The target is a DUF6998 domain-containing protein from Atopobiaceae: MYELTGRLEKMYPGRHFTPDGHLVGSIGEVFAAERYGISLFRADYETHDGKAPDGRLVQIKATQRRAIAISSEPDYLLVLSIDDRGQLAEVYNGPGRPAWQLVSGRKRPKTGQYQVSLARLRRLNEDVLPEERIPPVA

The starting design is a 79-residue minibinder: HSEEEIEEYYDEMFELFKELMEALRYQGLITEEEEKEFENLFSEYEKLKAEGASKKEAREIFFKFIELFLRVLIRAEKQ

The site centres on a helical stretch of the target, where Leu23, Val24, Ile27, Val30 and Phe31 form a hydrophobic surface beside Glu34 and Arg35. Around it lie Gln64, the segment from Ile82 to Leu88, and both ends of the target chain. The binder meets this site with its first and third helices.

All structures and binding outcomes here are computed predictions, with no experiments behind them. Each variant is built from and compared with the reference, the best design up to that point.

## Y9F, F62L and L70K

Would swapping the starting design for the Y9F, F62L, L70K variant improve predicted binding?

Result: No, it is a large setback. The variant cannot be placed reliably on the target. Y9F removes the hydroxyl that hydrogen-bonds to target Tyr12, and F62L shrinks a side chain lying against target Glu34. L70K puts a charge where leucine rests among the target's Val24, Ile27 and Leu88, a plausible cost, though it is not tested alone.

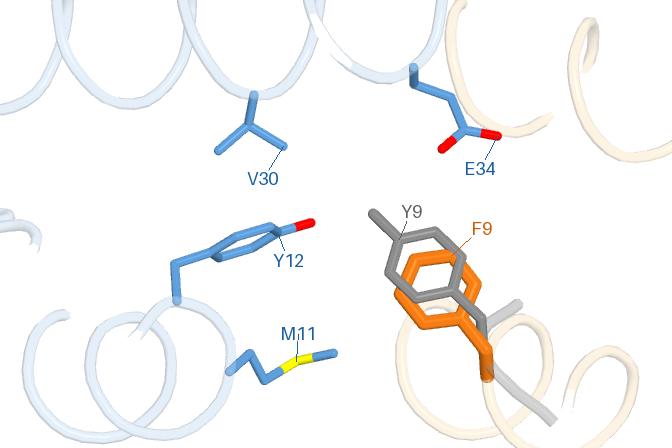
Y9F near target Met11, Tyr12, Val30 and Glu34, with the variant overlaid on the earlier pose and the old side chain gray, the new one orange and target residues blue. Here and below, any dashes link polar atoms that lie close in one sampled model; the discussion ignores those that don't recur across predictions.

## E60R, I74K and E77K

Should we expect E60R, I74K and E77K to boost binding?

Result: No, expect a decline. Binder positions 60 and 77 go from marginal contact to nothing consistent. Lys74 forms a salt bridge with target Asp84 but gives up isoleucine's contact with target Val24, so the new charge pair may not repay the lost hydrophobic packing.

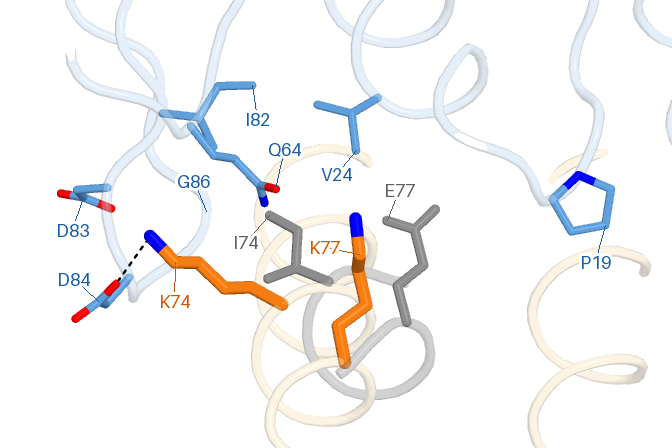
I74K and E77K near target Val24, Gln64 and Asp84.

## E12D, E67D and F69Y

Could E12D, E67D and F69Y weaken the interaction?

Result: Yes, they are predicted to weaken it greatly, and no trustworthy complex emerges. The aspartates keep their charge but shorten side chains that reached target Met11 (from Glu12) and target Phe31, Gly86 and Gln87 (from Glu67). F69Y adds a polar hydroxyl near target Ile27. Any of these could contribute.

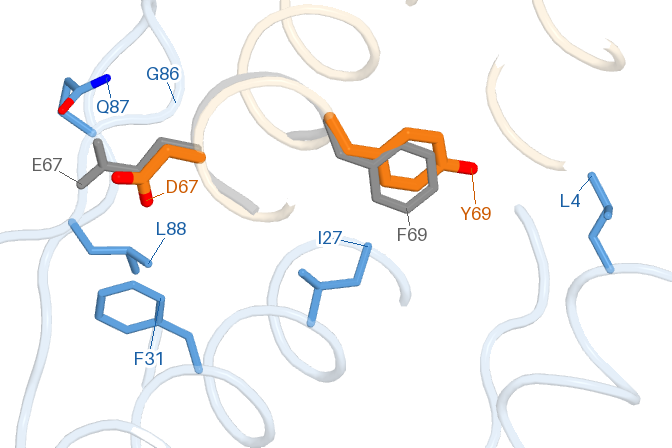
E67D and F69Y near target Ile27, Phe31, Gly86 and Gln87.

## F63L, F69M and R71Y

Do F63L, F69M and R71Y make the binder less effective in the model?

Result: No, more effective, and this variant becomes the reference. Leu63 keeps phenylalanine's contacts with target Phe31 and Arg35 but leaves Glu34. Met69 only grazes target Ile27, which binder Phe17 now reaches. Arg71 sat close to the like-charged target Arg85, whereas Tyr71 hydrogen-bonds to it and lies against Asp84. Relieving that repulsion may help, but the credit belongs to the group.

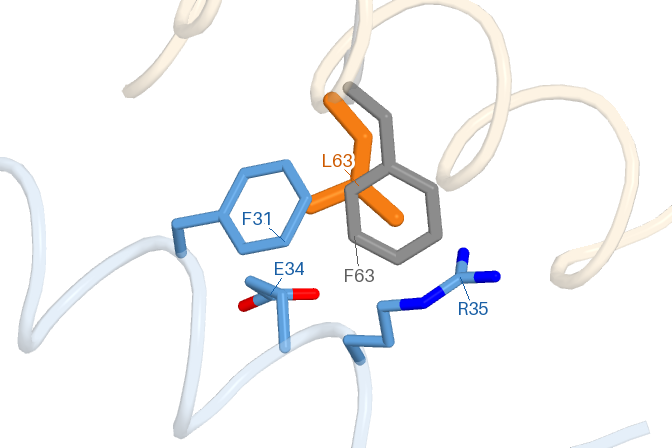
F63L beside target Phe31, Glu34 and Arg35.

## L16Y

What does L16Y do to predicted affinity?

Result: Nothing meaningful, so the reference stays. Leucine touches target Arg7 and Met11, while tyrosine leans on Leu8 instead. Binder Tyr9 also loses a hydrogen bond to target Glu34. The position seems tolerant of a larger ring without profiting from it.

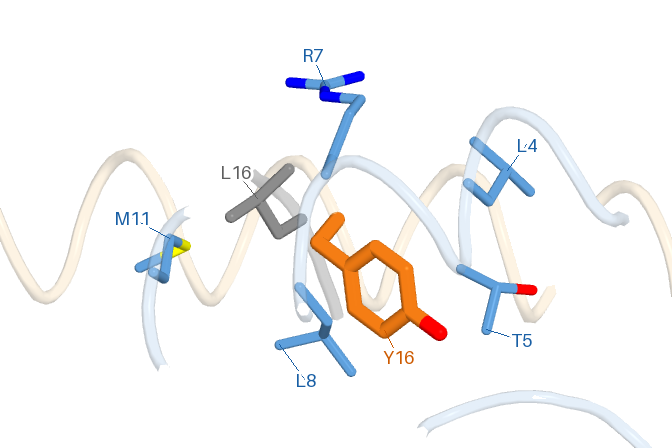
L16Y among target Arg7, Leu8 and Met11.

## L16K, K55Q and Y71K

Would swapping the reference for the L16K, K55Q, Y71K variant improve predicted binding?

Result: Yes, it is an improvement, and all three changes carry forward. Lys16 keeps target Met11 but leaves Arg7, and position 55 stays off the interface. Lys71 still lies against target Arg85, without tyrosine's hydrogen bond or Asp84 contact. These contacts do not explain the gain, and the return of a positive charge at 71 cautions against crediting the earlier gain to charge relief.

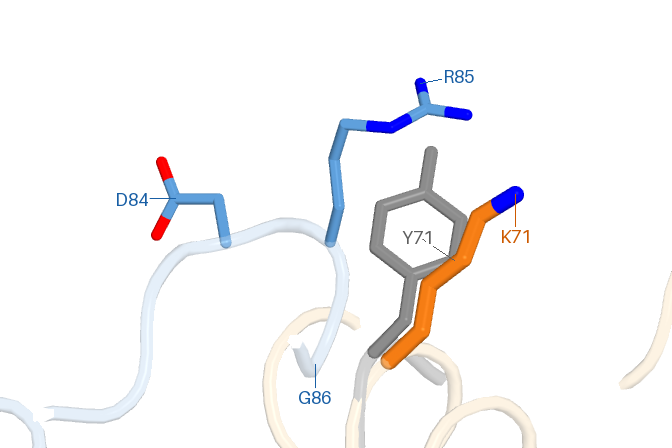
Y71K beside target Asp84, Arg85 and Gly86.

## M13Y, L63W and K78E

Should we expect M13Y, L63W and K78E to boost binding?

Result: No, expect a steep decline, with no dependable binding arrangement. M13Y adds bulk near target Met11, and tryptophan may crowd the spot where Leu63 meets target Phe31, Glu34 and Arg35. K78E turns the salt-bridge partner of target Asp84 into a like charge.

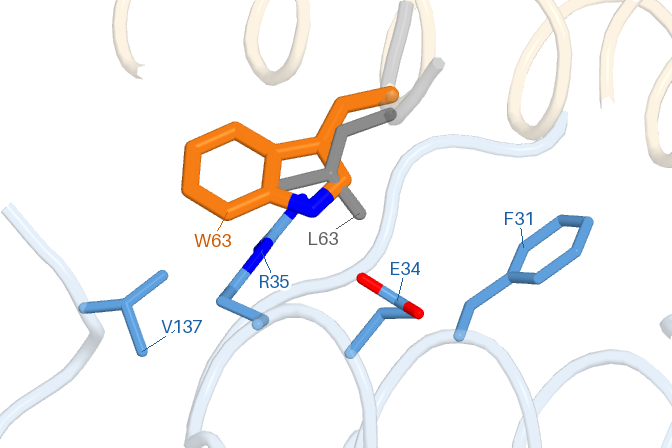
L63W near target Phe31, Glu34, Arg35 and Val137.

## F62Y, L70F and I74V

Could F62Y, L70F and I74V weaken the interaction?

Result: Yes, a large loss is predicted. Tyr62 gains a hydrogen bond to target Tyr12 but leaves Val30. Phe70 keeps leucine's contacts and adds target Ile82, while the shorter Val74 loses target Val24 and hardly reaches Gln64. Binder Lys78 also loses its salt bridge to target Asp84. Extra bulk at 70 apparently does not make up for looser contact nearby.

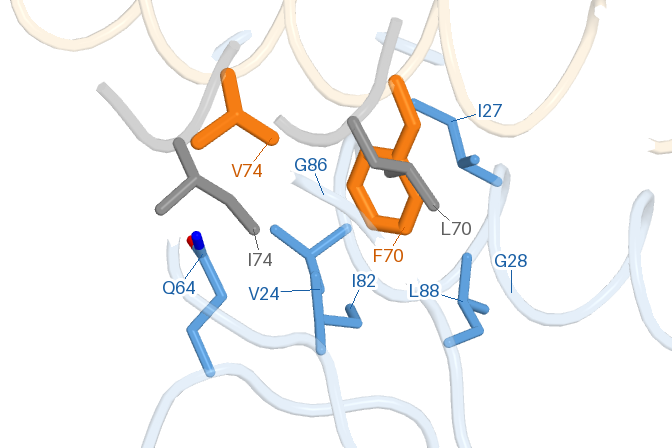
L70F and I74V near target Val24, Ile27, Gln64, Ile82 and Leu88.

## L20W, R59H and K78D

Do L20W, R59H and K78D make the binder less effective in the model?

Result: Yes, far less effective. Trp20 settles against target Leu4, Arg7 and Leu8, where leucine made only glancing contact. His59 keeps target Val137 and trades arginine's packing against Glu34 for a hydrogen bond to its backbone. Asp78 loses the salt bridge to target Asp84, and binder Tyr10 lets go of target Glu34. Losses at these two acidic residues may outweigh the tryptophan's gains.

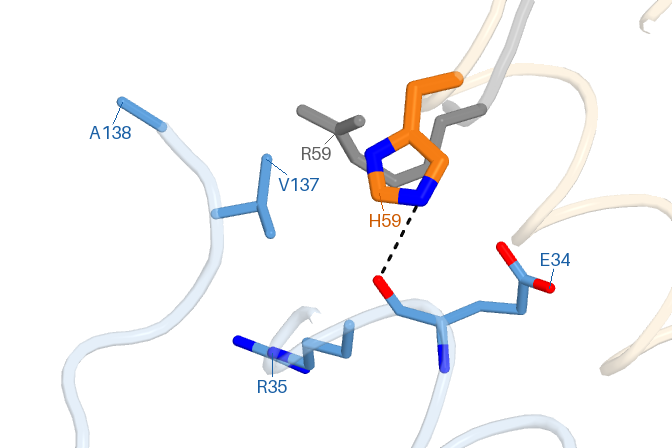
R59H near target Glu34, Val137 and Ala138.

## F62R, E67I and I74N

What do F62R, E67I and I74N do to predicted affinity?

Result: They lower it sharply, and the complex cannot be modelled with confidence. F62R brings a charge next to target Val30, and I74N a polar amide next to target Val24, both plausibly poor matches for hydrophobic partners. E67I replaces the long side chain lying on target Phe31 with a short, branched one.

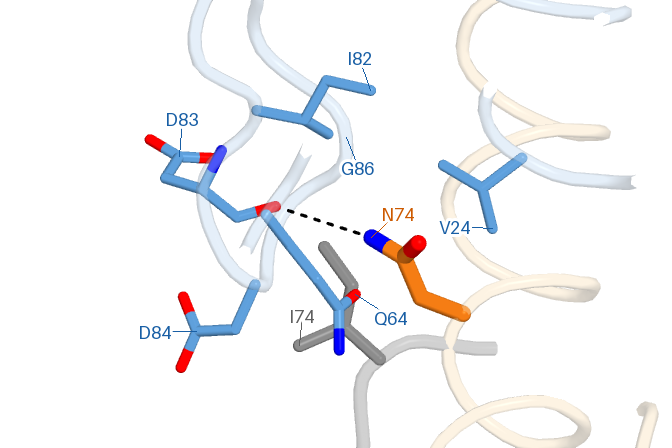
I74N near target Val24, Gln64 and Ile82.

## M69I

Would swapping the reference for the M69I variant improve predicted binding?

Result: Yes, it improves, and M69I joins the reference. Both side chains only brush target Ile27, and binder Leu70 loses contact with target Leu88, so the contacts offer no explanation. The less flexible isoleucine might steady the binder's own packing, but that is conjecture.

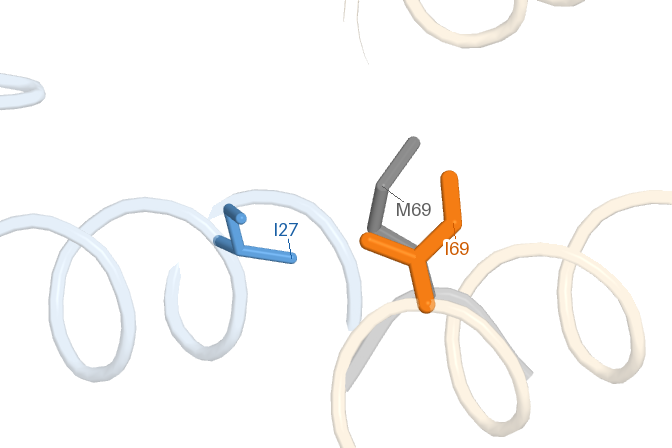
M69I beside target Ile27.

## E19S, L24M and L70V

Should we expect E19S, L24M and L70V to boost binding?

Result: No, expect a large drop. Ser19 and Met24, at positions previously off the interface, reach target Arg7 and Leu4 respectively. Val70 keeps target Ile27 and touches Gly86 but loses Val24. The binder moves, and its Phe17 leaves target Ile27 and Val30. Gains at the edge seem a poor exchange for this central packing.

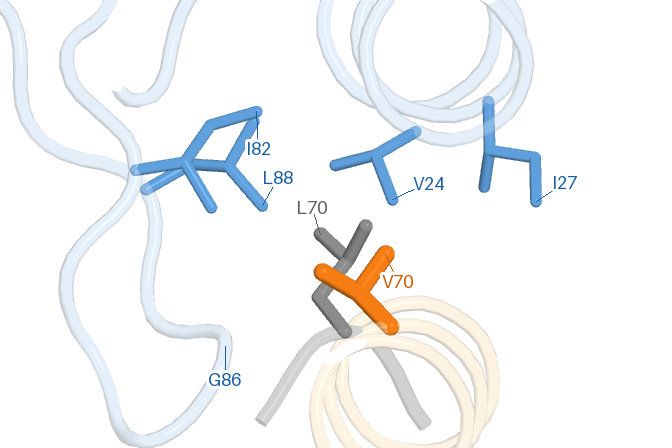
L70V near target Val24, Ile27 and Gly86.

## L20E, Q27E and E67Q

Could L20E, Q27E and E67Q weaken the interaction?

Result: Yes, they likely weaken it a great deal. Glu20 exchanges leucine's contact with target Met1 for Leu4 and a salt bridge to Arg7, while position 27 stays uninvolved. Gln67 keeps target Phe31 and hydrogen-bonds to Gln87 but leaves Gly86. The binder sits differently, with its Tyr10 no longer bonded to target Glu34 and its Phe17 off target Ile27, which may matter more than the new polar pairs.

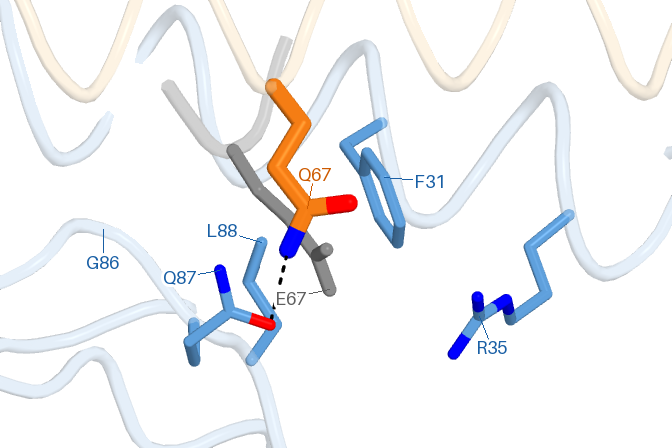
E67Q near target Phe31, Gly86 and Gln87.

## M13L, R59W and I74N

Do M13L, R59W and I74N make the binder less effective in the model?

Result: Yes, much less, with no credible placement on the target. Met13 was only marginally involved. Arg59, however, lay along target Glu34 and Val137 and hydrogen-bonded to the Ala138 backbone, a role a rigid, uncharged tryptophan may struggle to fill. I74N also removes a hydrophobic partner for target Val24 and Ile82.

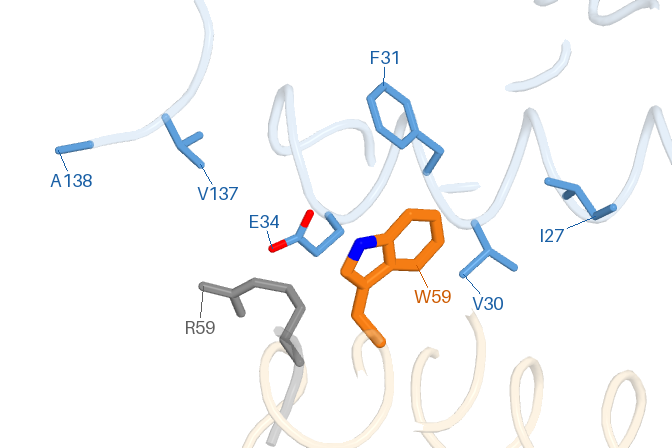
R59W near target Glu34, Val137 and Ala138.

## F17W, L20V and I66Y

What do F17W, L20V and I66Y do to predicted affinity?

Result: They lower it substantially. Trp17 meets target Leu8 and Met11 instead of Ile27 and Val30, and Val20 touches target Leu4 instead of Met1. Tyr66 spreads beyond target Phe31 to Val30 and Glu34. The binder is displaced and its Tyr9 loses target Glu34, suggesting that the larger rings do not fit the previous arrangement.

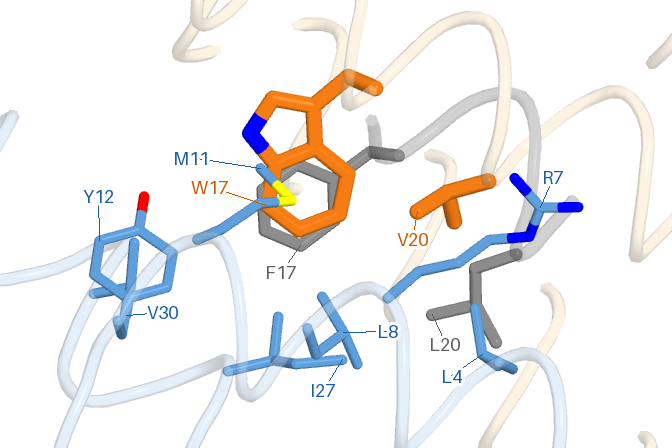
F17W and L20V near target Leu4, Leu8, Met11, Ile27 and Val30.

## Y9L, L70V and I74T

Would swapping the reference for the Y9L, L70V, I74T variant improve predicted binding?

Result: No, it is a major setback. Leu9 cannot make tyrosine's hydrogen bond to target Glu34 and drops out of the interface. Val70 and Thr74 both lose target Val24, with the threonine moving from Gln64 and Ile82 to Asp84 and Gly86. The binder slides, pulling its Phe17 off target Ile27 and Val30. The smaller side chains seem too short for this surface.

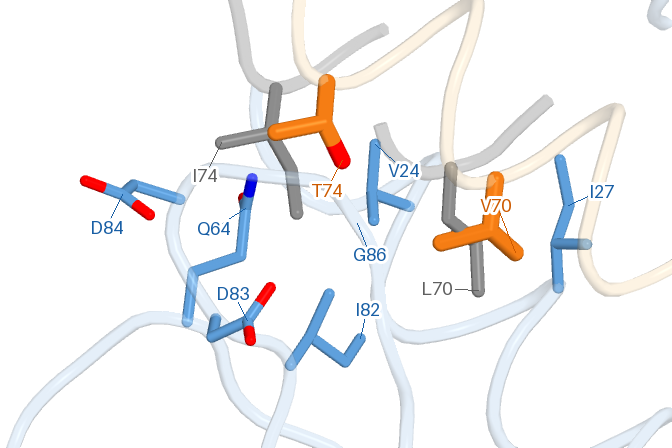
I74T and L70V near target Val24, Ile27, Ile82, Asp84 and Gly86.

## L70M

Should we expect L70M to boost binding?

Result: No, expect little change, and the reference keeps its leucine. Methionine preserves the contacts with target Val24 and Ile27 and adds Ile82 and Gly86, while binder Phe17 loses target Ile27. A flexible hydrophobic side chain of similar size appears to serve equally well.

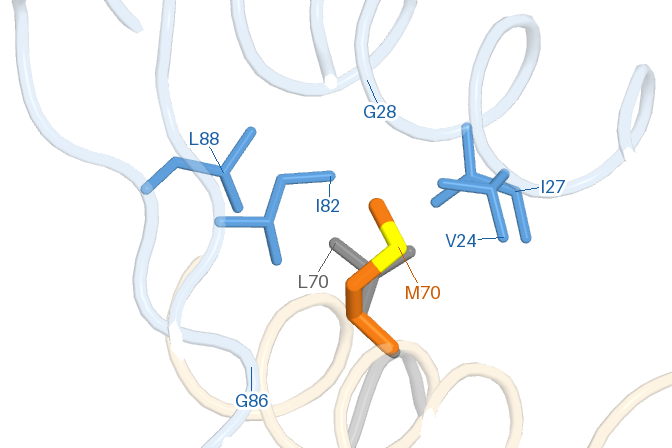
L70M near target Val24, Ile27, Ile82 and Gly86.

## What this target wants

The best design overall carries L16K, K55Q, F63L, F69I and R71K. It has a confidently modelled interface and is predicted to bind far better than the start: HSEEEIEEYYDEMFEKFKELMEALRYQGLITEEEEKEFENLFSEYEKLKAEGASQKEAREIFLKFIELILKVLIRAEKQ

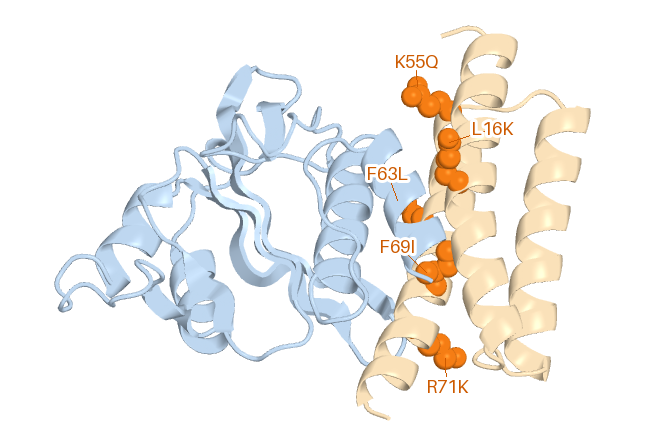
The final complex, with the target pale blue, the binder pale orange and side chains that differ from the start shown as orange spheres.

The predictions favor a close-fitting hydrophobic centre. Binder Leu70 and Ile74 cover target Val24, Phe17 and Leu70 meet target Ile27, and Phe62 lies on target Val30. Binder Leu63, Ile66 and the long Glu67 side chain surround target Phe31. Single changes show that position 70 accepts leucine or methionine, and that 69 prefers isoleucine to methionine despite little direct contact.

Around that centre, the favored design has hydrogen-bond donors and positive charges facing acidic groups. Binder Tyr9 and Tyr10 bond to target Glu34, Arg59 runs past it to the Ala138 backbone, and Lys78 pairs with target Asp84. Position 16 is more forgiving.

The predictions argue against shorter or polar residues at 70 and 74, bulkier rings at 17, 63, 66 and 70, acids at 78, and replacing Tyr9, Arg59, Phe62 or Glu67. These warnings come from grouped changes, so individual blame is uncertain. The recurring pattern is that new contacts at the rim do not rescue a variant that loses its central packing.